# Editing a helical minibinder against a cytosolic protein

The starting design is a 93-residue minibinder that lays two helices against a largely helical cytosolic protein.

Target: MSHHKHRRSIVNRLARIEGHVRSIKEMAQQDRDCGDLLIQIAAVRKALDNTGKLILRDHLEGCVVEAIRSGNQEKVLGDLKDALDKFIR

Starting design: NPRIRALRREVERLKRYVEGEFRDLFRDPYEEAREKEREGEREGDMEQYKRDLREILRRSREKIDEIMPVILEMRDVAHELQDAVREAREAAN

The predicted pose of the binder on its target:
Amino acid sequence: MSHHKHRRSIVNRLARIEGHVRSIKEMAQQDRDCGDLLIQIAAVRKALDNTGKLILRDHLEGCVVEAIRSGNQEKVLGDLKDALDKFIR
Amino acid sequence: NPRIRALRREVERLKRYVEGEFRDLFRDPYEEAREKEREGEREGDMEQYKRDLREILRRSREKIDEIMPVILEMRDVAHELQDAVREAREAAN
Repeated sequence: MSHHKHRRSIVNRLARIEGHVRSIKEMAQQDRDCGDLLIQIAAVRKALDNTGKLILRDHLEGCVVEAIRSGNQEKVLGDLKDALDKFIR
Repeated sequence: NPRIRALRREVERLKRYVEGEFRDLFRDPYEEAREKEREGEREGDMEQYKRDLREILRRSREKIDEIMPVILEMRDVAHELQDAVREAREAAN
């Protein structure tokens, strides 16, 4: 149940980011000030970063559920270590 | 480079801490869930087991929220390390 709520939230966040990037493209086409464009780029970077945090948090919750279901804690731990390495890049 | 060595050590320290927390995050709920499952089977009350499992998972989510700030700190230090390595490489040219 909560896993589906987080998945939908991630998709919604990405949809907003997609629309935001499209708006930045239009601003650049309209020759908007460089400072304005950079502010919007920074906002998109932050939104993407926040989405990545949510994805990792959601993955941790799923890993706990899988560890309980399967009992294969070492596999789940290994999968999570790989995800962690990708997140901190 | 002393700064790079210090940053690398800090990333490894945080990583070891986080990985230790992950091991407990999986082991403790699993053991409790097995115990509650056995109780439910013995007493013929698997609806109580489902309630117990929901509570176990609720506590796990709280623990995840405690671990997340440390993961974020580790990423920040890892990025600082990346920057220091790039700066040292540029200075050598």

On the binder's first helix, Phe22 and Phe26 sit against a hydrophobic patch that includes target Leu60, Val64, Leu77 and Leu80. The second helix runs from target Ile68 to Phe87 and Ile88. Salt bridges reach target Asp49, Arg57 and Asp85.

Every structure and outcome here comes from a model's prediction, and none from experiment. Each round makes one edit to the template, the best binder so far.

## Round 1

What does arginine in place of Glu35 do? This first-helix glutamate has no steady target contact.

Result: The design ranks about level with the template. Arg35 finds no partner either, so the charge reversal probably falls outside the interface.

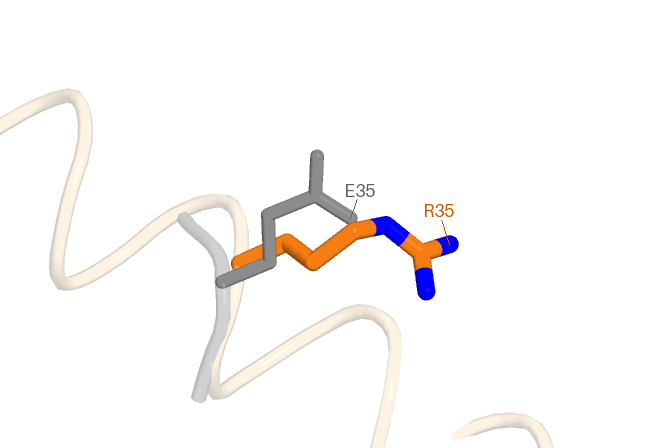
Arginine in place of Glu35, with the old side chain gray and the new one orange; target residues, blue in these close-ups, are too distant to appear. Throughout, dashed lines are the polar contacts of just the one model drawn; the text follows the consensus of the predictions, so the two can differ.

## Round 2

How does glutamine in place of Arg75 fare? On the second helix, the arginine forms a salt bridge with target Asp49 and rests against target Phe87 and Ile88.

Result: Predicted binding is essentially unchanged, and the template stays. Gln75 loses the bridge but keeps the packing and hydrogen-bonds to the backbone of target Phe87, which may compensate.

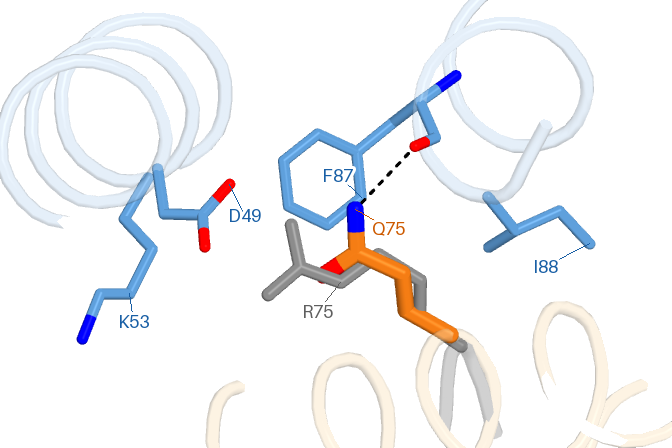
Glutamine in place of Arg75, with target Asp49, Lys53, Phe87 and Ile88.

## Round 3

What about serine in place of Arg75, the same neighbor of target Asp49, Phe87 and Ile88?

Result: The design is predicted to bind worse and is set aside. Ser75 only grazes the two hydrophobic residues, and binder Ile71 loses target Leu84. Glutamine also lacks the salt bridge, so the likelier problem is that serine is too short to pack here.

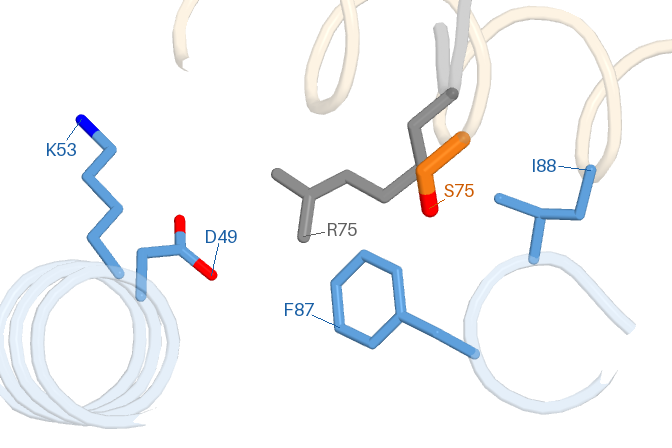
Serine in place of Arg75, with target Asp49, Lys53, Phe87 and Ile88.

## Round 4

What follows from aspartate in place of Tyr30? This first-helix ring lies against target Ile68, Gly71 and Gln73.

Result: The ranking hardly moves, so Tyr30 stays. Asp30 makes no steady contact, and binder Phe22 and Phe26 lose some leucine packing. The tyrosine appears to contribute less than its contacts suggest.

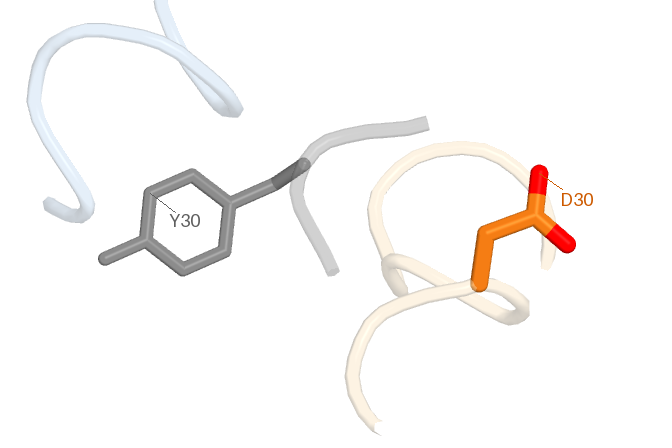
Aspartate in place of Tyr30, with the old binder laid onto the new pose and no target residue near enough to draw.

## Round 5

Does asparagine in place of Arg27 matter? This first-helix arginine only brushes target Gln73.

Result: The design ranks alongside the template, which is kept. Asn27 makes the same faint contact, suggesting that neither length nor charge counts for much here.

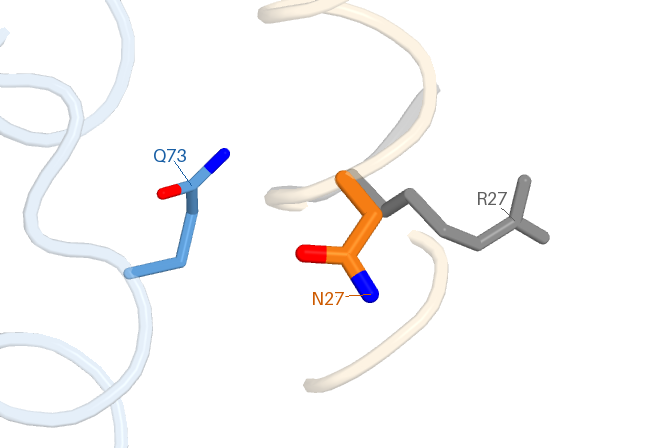
Asparagine in place of Arg27, with target Gln73.

## Round 6

What happens with asparagine in place of Arg34, a first-helix residue without a steady target partner?

Result: Predicted binding stays much the same, as does the template. Asn34 also lacks a partner, which probably explains why removing the charge has little effect.

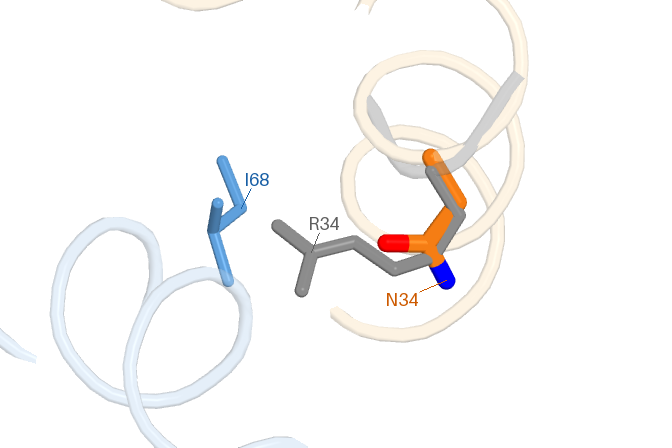
Asparagine in place of Arg34, with target Ile68.

## Round 7

What does arginine in place of Lys15 do? This first-helix lysine forms a salt bridge with target Asp85.

Result: The design is predicted to bind better and becomes the template. Arg15 keeps the bridge, while target Gln73 trades contact with binder Tyr30 for Phe26. That Phe26 contact also appears in rounds without a gain, so the likelier cause is arginine's flat guanidinium group, which can form paired hydrogen bonds with a carboxylate.

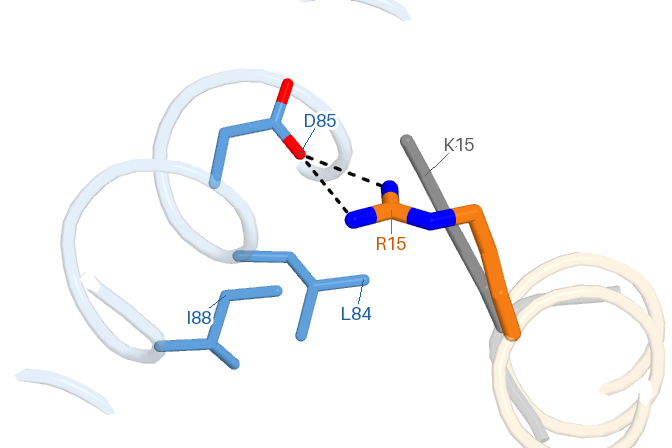
Arginine in place of Lys15, with target Leu84, Asp85 and Ile88.

## Round 8

How does glutamate in place of Asp65 fare? This second-helix aspartate makes a salt bridge with target Arg57.

Result: It ranks about the same and is not carried forward. The longer Glu65 keeps the bridge and packs against that arginine, while binder Arg23 gains a bridge to target Glu74. Either acid seems to serve.

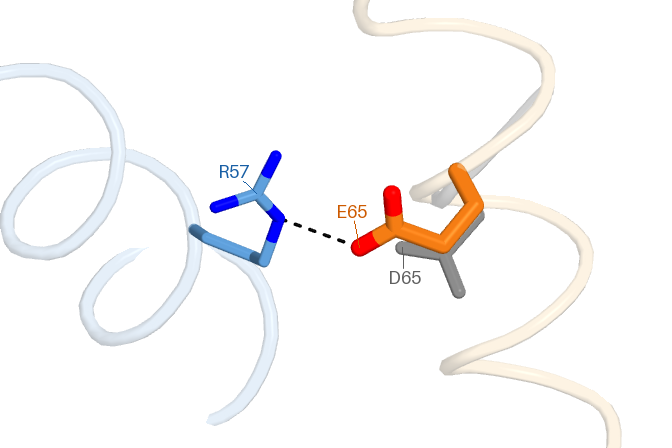
Glutamate in place of Asp65, with target Arg57.

## Round 9

What comes of arginine in place of Glu41, a first-helix residue with no lasting target contact?

Result: Predicted binding is neither stronger nor weaker to any clear degree, and Glu41 remains. Arg41 also stays off the target, apparently too remote for its charge to matter.

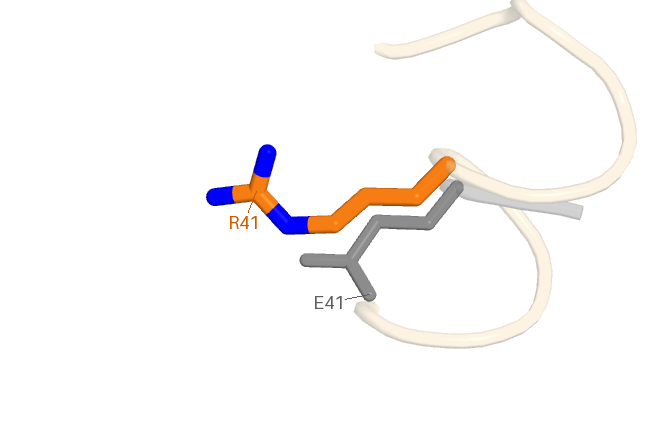
Arginine in place of Glu41, with no target residue close enough to draw.

## Round 10

What about arginine in place of Gln82? This second-helix glutamine has no steady hold on the target.

Result: The design ranks level with the template and is not adopted. Arg82 hydrogen-bonds to the backbone of Arg89, at the end of the target chain. An exposed bond like this may gain little over bonding to water.

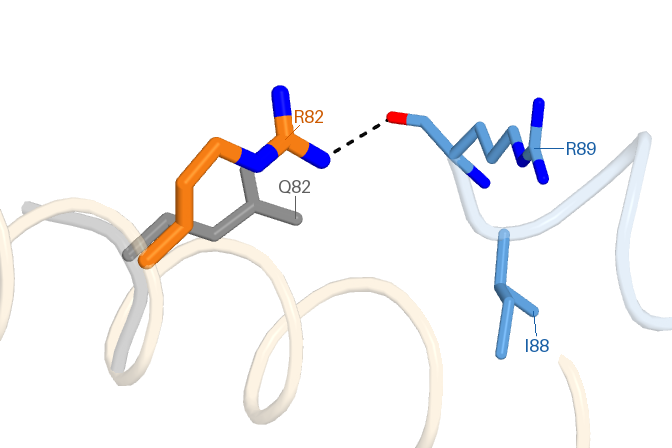
Arginine in place of Gln82, with target Ile88 and Arg89.

## Round 11

What does alanine in place of Tyr30 do? In the current template, the ring touches target Ile68 and Gly71.

Result: There is little change in predicted binding, and the template holds. Ala30 retains only the Ile68 contact, again suggesting that the ring is dispensable.

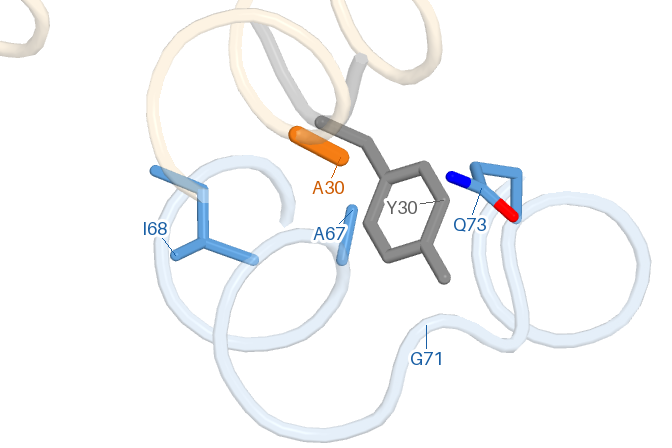
Alanine in place of Tyr30, with target Ala67, Ile68, Gly71 and Gln73.

## Round 12

How does arginine in place of Tyr30 fare, at that same spot beside target Ile68 and Gly71?

Result: The two designs rank about equally, so tyrosine stays. Arg30 lies against target Ala67, Gly71 and Gln73. With acidic, small and basic replacements all tolerated, the position seems permissive.

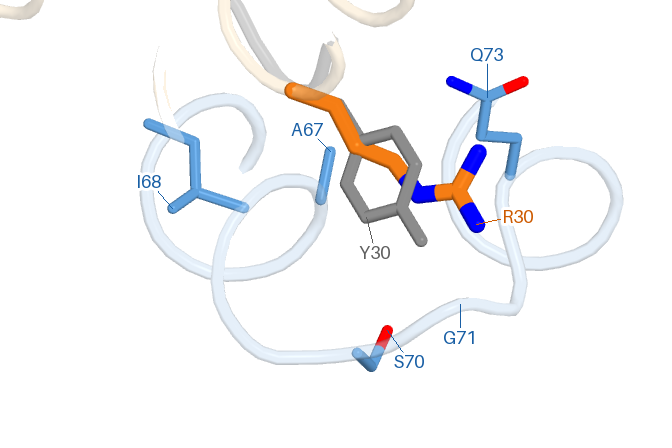
Arginine in place of Tyr30, with target Ala67, Ile68, Ser70, Gly71 and Gln73.

## Round 13

What follows from glutamine in place of Met68? This second-helix methionine nestles against target Leu56 and Arg57.

Result: Predicted binding is weaker, and the edit is dropped. Gln68 hydrogen-bonds to the backbone of target Lys53 but loses the packing. Although similar in size to methionine, its polar amide is probably a poor match for the leucine surface.

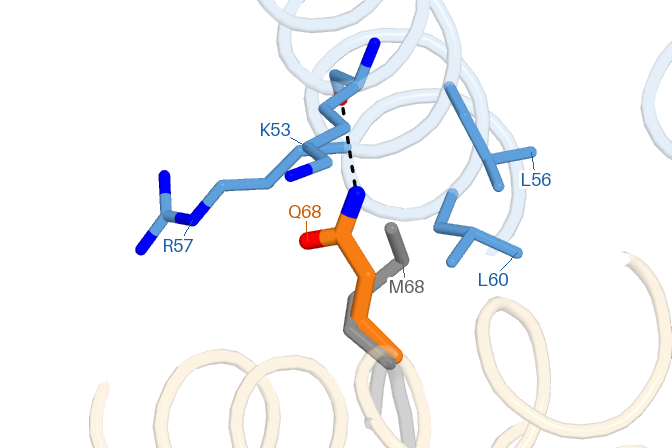
Glutamine in place of Met68, with target Lys53, Leu56, Arg57 and Leu60.

## Round 14

What happens with lysine in place of Arg75? The arginine bridges to target Asp49, packs against Phe87 and Ile88, and sits near the like charge of target Lys53.

Result: The ranking is about even, and Arg75 remains. Lys75 keeps the packing without the bridge. Taken with glutamine and serine, this suggests that reaching the hydrophobic pair matters more than charge.

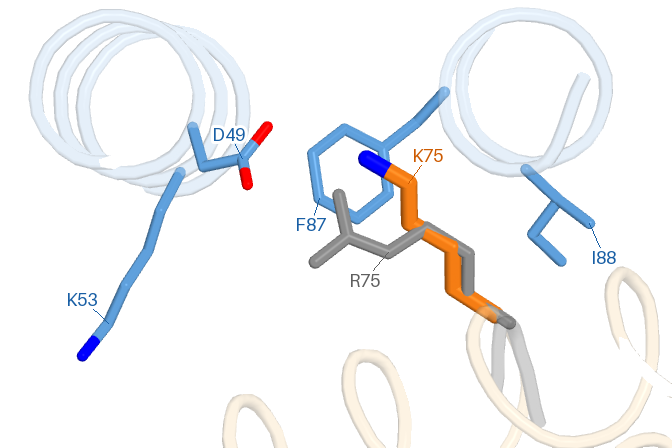
Lysine in place of Arg75, with target Asp49, Lys53, Phe87 and Ile88.

## Round 15

What comes of leucine in place of Phe22? This first-helix ring contacts target Leu60, Leu80 and Leu84.

Result: The design is predicted to bind about as well, leaving the template unchanged. Leu22 settles against target Leu77 and Leu80, and binder Ile71 and Met74 lose some packing while other contacts form. A smaller hydrophobic side chain seems adequate here.

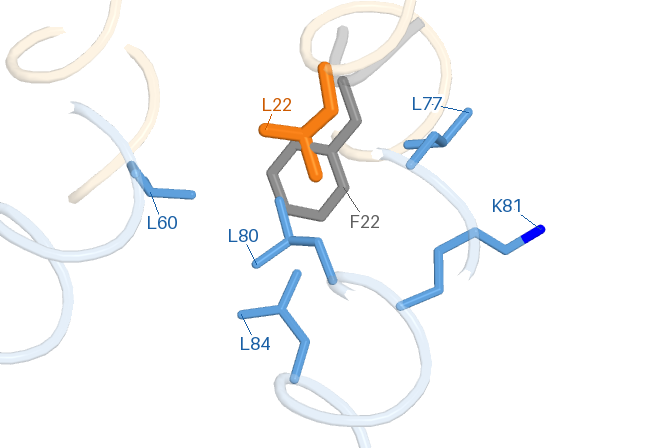
Leucine in place of Phe22, with target Leu60, Leu77, Leu80, Lys81 and Leu84.

## Round 16

What does arginine in place of Pro29 do? This first-helix proline sits against target Val64 and Ile68.

Result: The design ranks higher and takes over as the template. Arg29 touches the same residues. Binder Ala78 gains target Ile88, while binder Phe26, Met68 and Ile71 shed some packing, so contacts alone do not explain the gain. Arginine's long aliphatic stem may cover the patch better, or removing proline may help the helix by restoring a backbone hydrogen-bond donor.

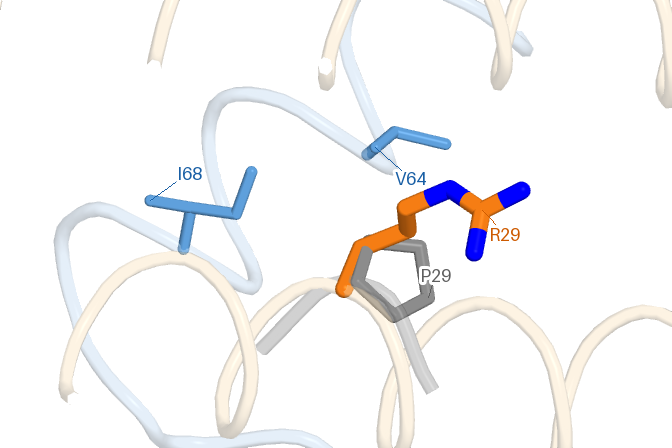
Arginine in place of Pro29, with target Val64 and Ile68.

## Round 17

How does glycine in place of Ala33 fare? The methyl group of this first-helix alanine touches target Ile68.

Result: Predicted binding barely shifts, and alanine is retained. Gly33 loses the contact, while binder Met74 gains target Ile88. The loss may be cheap because other binder residues also cover target Ile68.

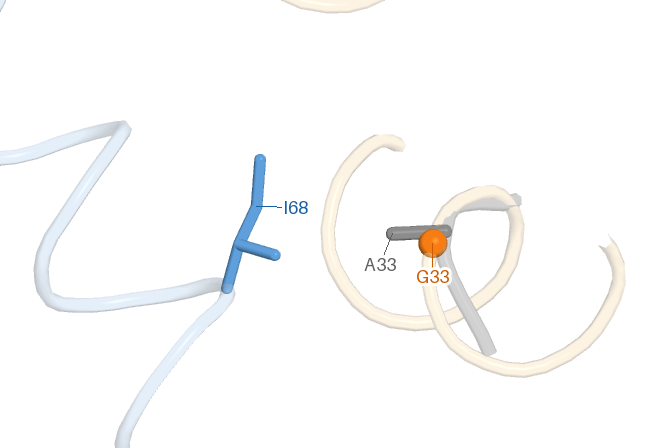
Glycine in place of Ala33, with target Ile68.

## What this target wants

The best design carries arginine in place of both Lys15 and Pro29. It ranks far higher than the start, and its interface is predicted with confidence.

Final design: NPRIRALRREVERLRRYVEGEFRDLFRDRYEEAREKEREGEREGDMEQYKRDLREILRRSREKIDEIMPVILEMRDVAHELQDAVREAREAAN

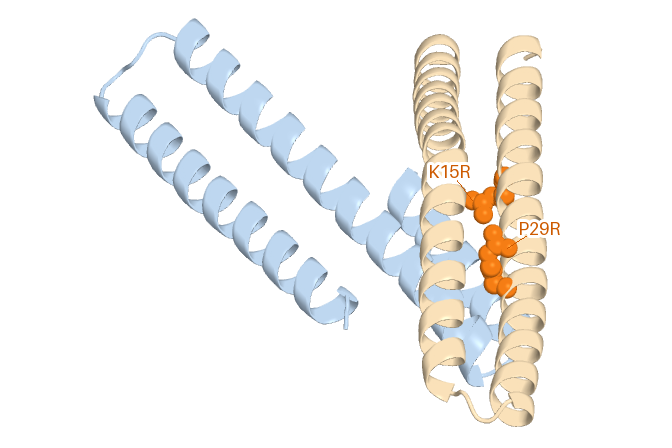
The final complex, with the target pale blue, the binder pale orange and the changed side chains as orange spheres.

The predictions favor hydrophobic coverage of the target's helices, with charged partners around it. Binder Phe22 and Phe26 cover the patch around target Leu60, Val64 and Leu80, and leucine also serves at binder position 22. Binder Ile64, Ile71, Leu72 and Met74 extend the packing, though they, like Phe26, go untested. Binder position 68 favors methionine against target Leu56, and position 75 needs enough length to reach target Phe87 and Ile88, as arginine, lysine and glutamine do.

Arginine is favored at binder position 15, opposite target Asp85, and at position 29, over target Val64 and Ile68. Either acid at binder position 65 pairs with target Arg57. Binder positions 27, 30, 33, 34, 35, 41 and 82 tolerate the edits tried but gain nothing clear. The predictions argue against shortening position 75 to serine, and against trading the hydrophobic packing at position 68 for a polar hydrogen bond.